Side-chain edits in a nanobody directed at a PTS EIIB domain

The target was a PTS EIIB type-2 domain-containing protein from the Terrabacteria group.

Target sequence: MSKEIKILSVCGSGTVTSSMVANMLIDMFTDEGYSVKAVETMPSEMETICAREKFDLIAHASPISDNYGIPALSSIGLITGMGVDEFKEKALNIFHDAGK

Starting nanobody, numbered sequentially along the chain: QLQLVESGGGLVQPGGSLRLSCEASGFTFSISVEGWYRQAPGKQRELVAFILSDGFTYYADSVKGRFTISRDNAKNTVYLQMNSLRPEDTAIYYCAKVVFSSERYYRNNTLYWGKGTPVTVSS

Computed backbone of the complex, before any changes:
């Protein structure tokens, strides 16, 4: 059985950019053998969503003021195409440290 | 055939303004990121700002509040309005465009660069 991960993808842009980043996250970690769920949100909605759901990672393309005790990484590199490998490495370490 | 052509660089006094333009030609992809990078002598190229096709914008902390990126889709041109310029903004400014395939977003993108336009901020 594949291990499951749930990622909160934070973007303050329109739906095309937000879905693009979420699909990148799904593709990236599906390639590593995970069962991936990516939930899209805006910074203003994070408190509400984090109160109701648990996440393994926050991936944020917009500035955030609080990570609510969840490991967080900037996902800007996925958009620029620069630093993608570094993002993936850091996220995998976070998952492995959490037993995933 | 795919080209990015920058213009609008030059010499300006501290506190002055410049407007950079980047005209793109030959691109047919629907999802892209367009932006500006800069490289000062002896330093690595750094991201300044970018804009996505849906209007999402990003600015480096060093330029927030002073620089504004915008797009004119009819002219296929991206602009960087640079206000309150400082000597530290001196660099060659490069237009860049990242184009994404809808099939495998994080693996199937292509980065295009312009040739650069120099900006010097000096008294």
């Amino acid at each position: 059985m594949s291990k499951e991960i749930k990622i909160l993808s934070v973007c303050g842009s329109g739906t095309v950019t937000s879905s693009m980043v979420a699909n990148m996250l799904i593709d990236m970690f599906t390639d590593e053998g995970y069962s991936v769920k990516a939930v899209e949100t805006m910074p203003s909605e994070m408190e509400t969503i984090c109160a109701r759901e648990k996440f393994d990672l926050i991936a944020h393309a917009s500035p955030i003021s609080d990570n609510y005790g969840i490991p967080a990484l900037s996902s800007i590199g996925l958009i620029t195409g620069m630093g993608v490998d570094e993002f993936k490495e850091k996220a995998l370490n976070i998952f492995h440290d959490a037993g995933k | 055939q795919l080209q990015l052509v920058e213009s609008g660089g030059g010499l300006v006094q501290p506190g002055g303004s410049l407007r950079l333009s980047c005209e793109a030609s030959g691109f047919t992809f629907s999802i892209s990121v367009e932006g500006w990078y800069r490289q000062a002598p002896g330093k690595q190229r750094e991201l300044v700002a970018f804009i996505l096709s849906d209007g999402f914008t990003y600015y480096a902390d060093s330029v927030k509040g002073r620089f504004t990126i915008s797009r004119d889709n009819a002219k296929n041109t991206v602009y960087l309005q640079m206000n309150s310029l400082r000597p530290e903004d001196t660099a060659i400014y490069y237009c860049a465009k990242v184009v994404f395939s809808s099939e495998r977003y994080y693996r199937n993108n292509t980065l295009y660069w312009g040739k650069g336009t120099p900006v010097t901020v000096s008294s």

Every structure and binding effect described here was predicted by computation, and none was measured.

The first design made two edits to the nanobody, Leu52→Asn in CDR2 and Phe100→Tyr in CDR3. Leu52 had touched target Thr17 and Ile79, and Phe100 target Met20, Met24 and Ile79. Predicted binding was improved, and this became the parent sequence. Asn52 hydrogen-bonded to Thr17, while Tyr100 stayed against both methionines and bonded to the target backbone at Leu78 and Ile79. Either new bond may have helped.

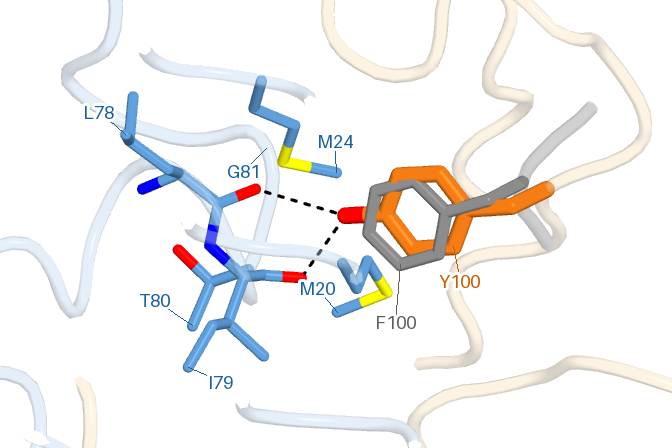
Phe100→Tyr (old side chain gray, new orange) beside target Met20, Met24, Leu78 and Ile79 (blue). The close-ups each come from a single predicted structure, whose polar contacts are dashed; the text counts only contacts that most of the models share.

The second design combined Asn52→Phe with Tyr105→Leu and Thr110→Pro in CDR3. Asn52 had bonded to target Thr17, Tyr105 had met target Met20, Met24 and, through its backbone, Asp27, and Thr110 had no regular partner. Computed binding went down sharply, and no reliable complex emerged. Proline restricts the backbone and may have distorted the loop.

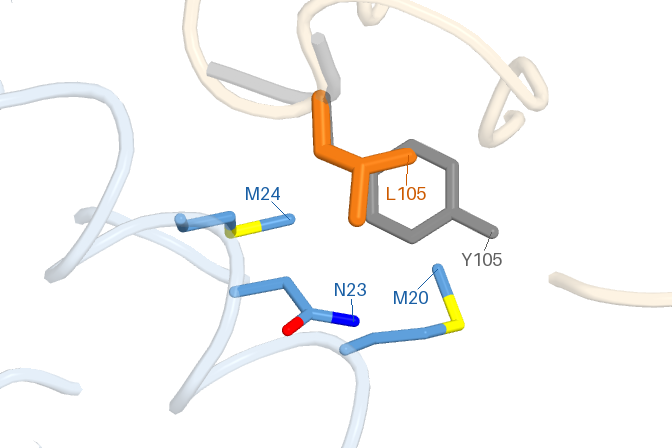
Tyr105→Leu with target Met20, Asn23 and Met24.

Next came Asn52→Leu, Asn109→Gln and Leu111→Asp. Besides replacing the partner of target Thr17, these altered two CDR3 residues: Asn109, which had no lasting contact, and Leu111, which lay against target Met82. The predicted loss was large, and the nanobody could not be placed with any certainty. A carboxylate beside a nonpolar methionine was a plausible cause.

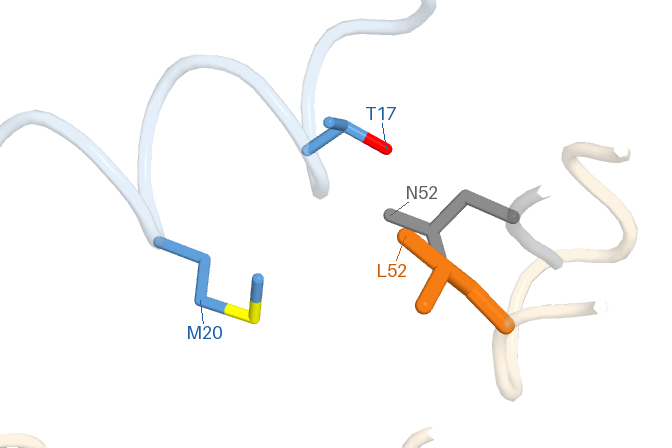
Asn52→Leu near target Thr17 and Met20.

The fourth design made only Asn52→Leu and Leu111→Asp, at the positions facing target Thr17 and Met82. Predicted affinity decreased steeply, again without a settled binding mode, so the loss did not require Gln109. Because the starting nanobody had accommodated Leu52, Asp111 was the likelier cause.

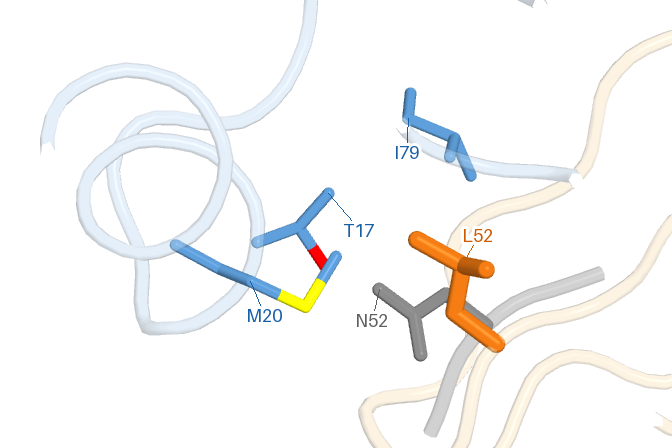
Asn52→Leu with target Thr17, Met20 and Ile79.

The fifth design carried Ser30→Asp, Asn52→Phe, Tyr100→Phe and Tyr105→Leu. Ser30, in CDR1, had no regular partner, Asn52 had bonded to target Thr17, and both tyrosines had covered target Met20 and Met24. Predicted binding was reduced. Phe52 lay against target Val16, Thr17 and Met20, Asp30 stayed free, and Leu105 only grazed target Met24 and Asp27. Phe100 kept the methionines but lacked the bonds to the target backbone, suggesting that added nonpolar contact did not repay the lost hydrogen bonds.

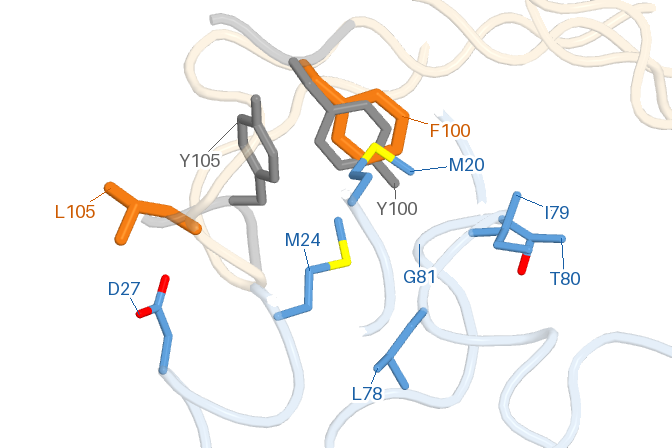
Tyr100→Phe and Tyr105→Leu with target Met20, Met24, Asp27, Leu78 and Ile79.

Asp54→Glu, Arg104→Tyr and Tyr106→Phe followed. In CDR2, Asp54 had bonded to the backbone of target Thr15, Val16 and Thr17 and to the Thr17 side chain. In CDR3, Arg104 had formed a salt bridge, and Tyr106 a hydrogen bond, with target Asp31. The set was predicted to be severely damaging and gave no dependable structure. Aspartate suits the exposed backbone NH groups at the start of a helix, and the longer glutamate may have overshot them, although the Asp31 partners changed too.

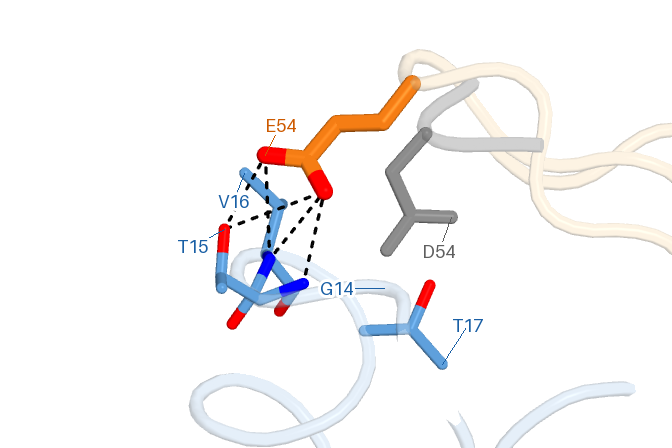
Asp54→Glu at target Gly14, Thr15, Val16 and Thr17.

The seventh design introduced Phe50→Val, Asp54→Leu, Phe56→Asp and Tyr100→Lys. In CDR2, Phe50 had covered target Ile76, Ile79 and Thr80, and Phe56 target Cys11, Thr17 and Ala61. Asp54 had capped the target helix, and Tyr100 had rested on its methionines. Computed binding fell far, leaving the complex unresolved. Removing three rings and the cap probably cost both shape fit and hydrogen bonding.

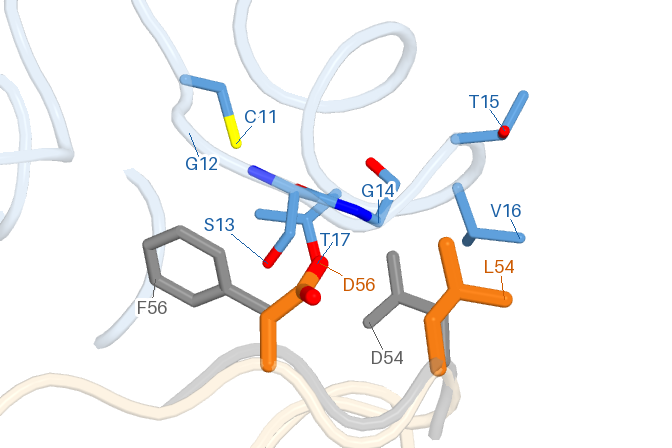
Phe56→Asp and Asp54→Leu, laid onto the parent's pose, with target Cys11 through Thr17.

The eighth design comprised Ser53→Arg, Tyr58→Phe, Arg104→Tyr and Arg107→Asn. In CDR2, Ser53 had brushed target Val16 and Tyr58 had touched target Ile76, while both CDR3 arginines had paired with target Asp31. A large predicted loss resulted, with no trustworthy placement. Losing both positive charges opposite this acidic patch was one possible reason.

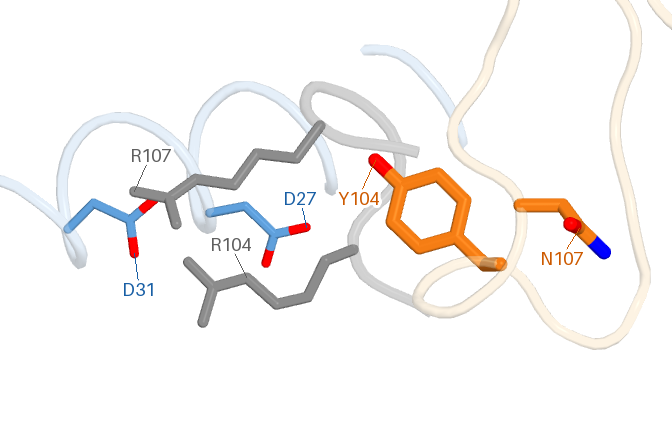
Arg104→Tyr and Arg107→Asn, laid onto the parent's pose, with target Asp27 and Asp31.

The ninth design made Asp54→Tyr, Tyr58→Trp, Tyr105→Leu and Arg107→Ser. On the target, the old residues had engaged the helix start, Ile76, the Met20 and Met24 pair, and Asp31, respectively. Predicted binding was greatly reduced, and new contacts could not be assigned. A bulky tyrosine probably could not reproduce the aspartate cap, though its effect was not isolated.

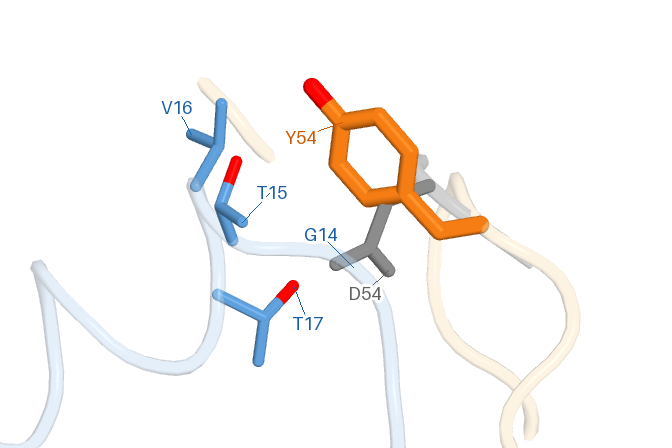
Asp54→Tyr beside target Gly14 through Thr17.

The tenth design edited CDR3 with Tyr105→Leu, Asn109→Arg and Leu111→His. Tyr105 had touched target Met20, Met24 and Asp27, Asn109 nothing consistently, and Leu111 target Met82. Predicted affinity increased, and all three edits entered the parent sequence. Leu105 kept both methionine contacts. Arg109 reached target Val84 and bonded to the backbone of target Gly81, to which Tyr100 now also bonded. His111 bonded to the backbone of target Thr80 and stayed against Met82, although nanobody Tyr37 lost its contact there. The gain plausibly came from satisfying this exposed stretch of backbone.

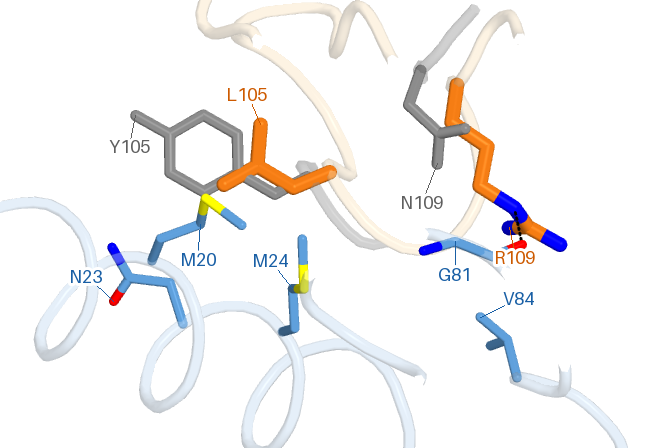
Tyr105→Leu and Asn109→Arg with target Met20, Asn23, Met24, Gly81 and Val84.

Ser53→Thr and Ser101→Asp were tried next. Ser53 had lightly touched target Val16, and Ser101, in CDR3, had no regular partner. The pair was predicted to be tolerated, with binding about unchanged, and the parent sequence was kept. Thr53 still only brushed Val16 and Asp101 found no partner, as would be expected of peripheral positions.

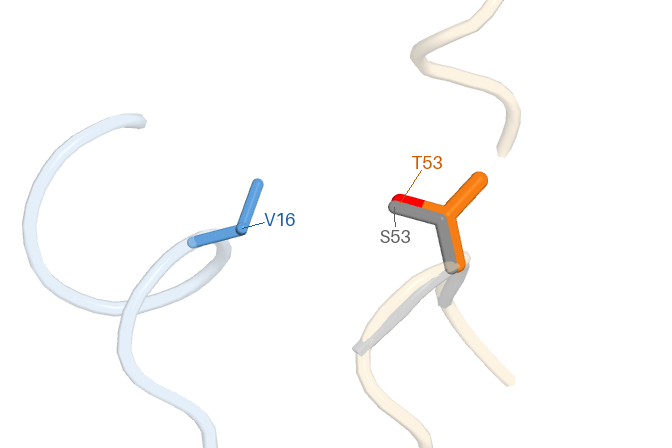
Ser53→Thr next to target Val16.

The twelfth design carried Phe29→Tyr, Asn52→Val, Ser53→Thr and Tyr106→Val. Phe29, in CDR1, had no lasting contact. On the target, Asn52 had bonded to Thr17, Ser53 had grazed Val16, and Tyr106 had spanned Met24, Asp27 and Met28 while bonding to Asp31. Computed binding went up, making this the parent sequence. Tyr29 and Thr53 had no regular partners, and Val52 only skimmed target Thr17 and Ile79, but Val106 settled against target Met20, Asn23 and Met24.

Elsewhere, nanobody Ile31 reached target Val16, the Glu103 backbone bonded to target Asn23, and Arg107 bonded to the backbone of target Asp27. In exchange, nanobody Val98, Tyr100 and Arg104 lost their holds on target Thr80, Gly81 and Asp31, respectively. The smaller residue at 106 may have let CDR3 reseat along the helix, but no single edit could be credited.

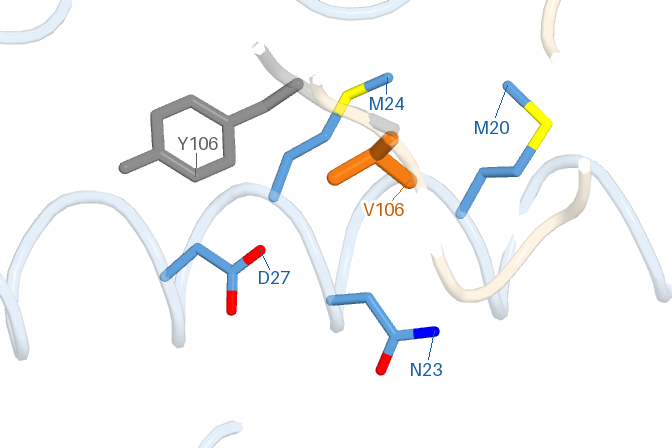
Tyr106→Val, with the old binder laid onto the new pose, beside target Met20, Asn23, Met24 and Asp27.

The thirteenth design made Ile31→Tyr, Phe50→Gln and His111→Lys. On the target, Ile31 of CDR1 had touched Val16 and Met20, Phe50 had covered Ile76, Ile79 and Thr80, and His111 had lain against Gly81. The edits were predicted to be strongly damaging, and the binding mode became uncertain. Polar glutamine was probably a poor cover for two isoleucines, though the other edits may have contributed.

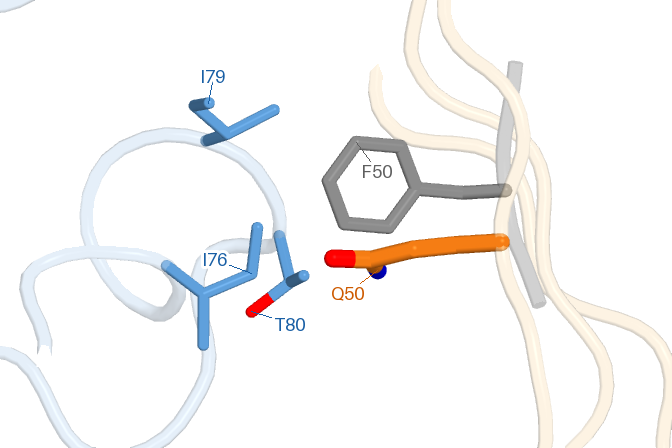
Phe50→Gln facing target Ile76, Ile79 and Thr80.

Phe50→Leu, Tyr58→Met, Val98→Ser and Glu103→Phe formed the fourteenth design. Both old rings had contacted target Ile76, with Phe50 extending to Ile79 and Thr80. In CDR3, Val98 had grazed Thr80 and the Glu103 backbone had bonded to target Asn23. Predicted affinity decreased greatly. Leu50 kept the isoleucines but not Thr80, Met58 kept Ile76, Ser98 bonded to the Thr80 backbone, and Phe103 met target Val16 and Met20. However, Asp54 lost its bond to target Thr15, and Val106 left Met20 and Asn23, suggesting that the new contacts displaced better ones.

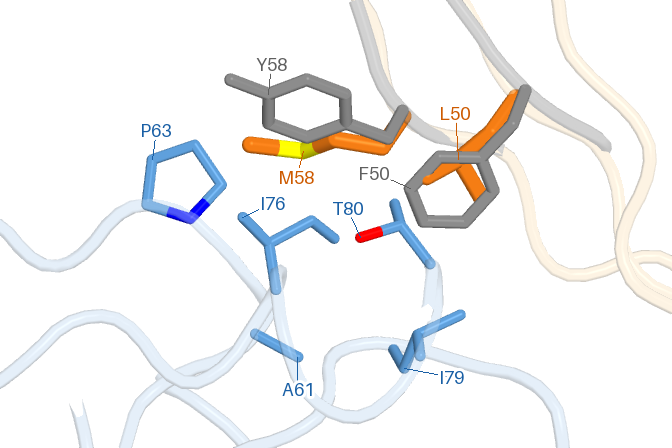
Phe50→Leu and Tyr58→Met with target Ala61, Pro63, Ile76, Ile79 and Thr80.

The fifteenth design joined Val52→Asn, Phe56→His and Glu103→Phe. On the target, Val52 had skimmed Thr17 and Ile79, Phe56 had fitted among Cys11, Thr17, Ala61 and Ile79, and Glu103 had bonded to Asn23. There was a large predicted loss and no well-defined complex. Earlier parents had accommodated Asn52, so suspicion fell on the more polar His56 or on Phe103, which the preceding design also carried.

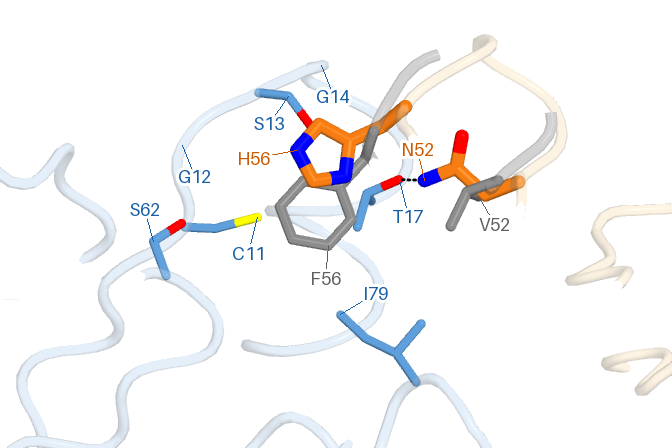
Phe56→His and Val52→Asn near target Cys11 through Gly14, Thr17, Ser62 and Ile79.

The sixteenth design paired Asp54→Leu with Val106→Leu. Asp54 had capped target Thr15 through Thr17, and Val106 had touched target Met20, Asn23 and Met24. Computed binding dropped steeply. Leu54 touched only target Val16, and Leu106 shifted to target Met24, Met28 and Val84. Some contacts returned, including the salt bridge from Arg104 to target Asp31, while nanobody Ile31, Phe56 and Tyr100 lost packing. The missing cap was the likeliest cause, since a leucine side chain cannot accept hydrogen bonds.

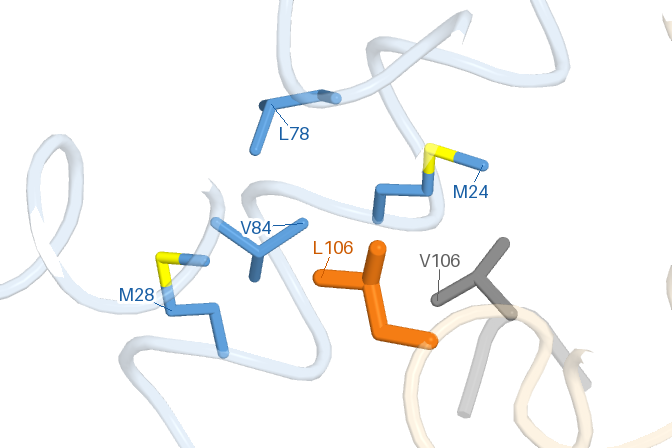
Val106→Leu, with the old binder laid onto the new pose, beside target Met24, Met28, Leu78 and Val84.

The best design overall was the twelfth, with predicted binding far better than at the start. It differed from the starting nanobody by Phe29→Tyr, Leu52→Val, Ser53→Thr, Phe100→Tyr, Tyr105→Leu, Tyr106→Val, Asn109→Arg and Leu111→His.

Final sequence: QLQLVESGGGLVQPGGSLRLSCEASGFTYSISVEGWYRQAPGKQRELVAFIVTDGFTYYADSVKGRFTISRDNAKNTVYLQMNSLRPEDTAIYYCAKVVYSSERLVRNRTHYWGKGTPVTVSS

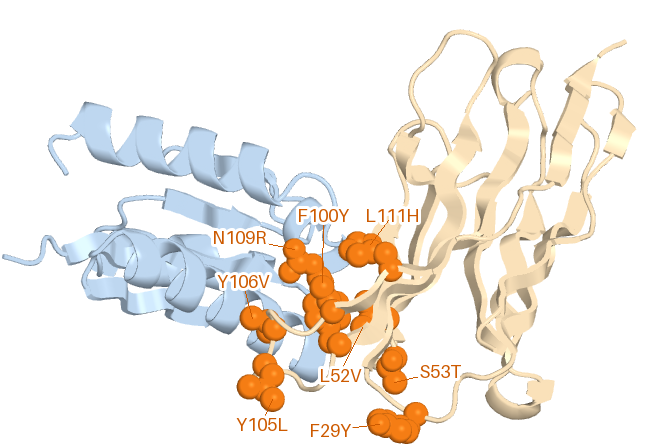
The final complex, with the target pale blue, the nanobody pale orange and the side chains that differ from the start as orange spheres.

Because the edits came in groups, preferences at single positions remained inferences. The predictions favored a nanobody with aspartate at 54 to cap the target helix at Thr15 through Thr17, and aromatic rings at 50, 56 and 58 over the target surface around Cys11, Ala61, Ile76 and Ile79. In CDR3 they favored tyrosine at 100, combining methionine contact with bonds to the target backbone, compact valine at 106 against target Met20 and Met24, and arginine at 107 opposite target Asp27 and Asp31. Arginine at 109 and histidine at 111 suited the target loop at Gly81, while position 52 accepted asparagine or valine. The predictions disfavored designs that replaced Asp54, even with glutamate, made positions 50 or 56 smaller or more polar, removed Arg107, or placed phenylalanine at 103, proline at 110, or aspartate or lysine at 111.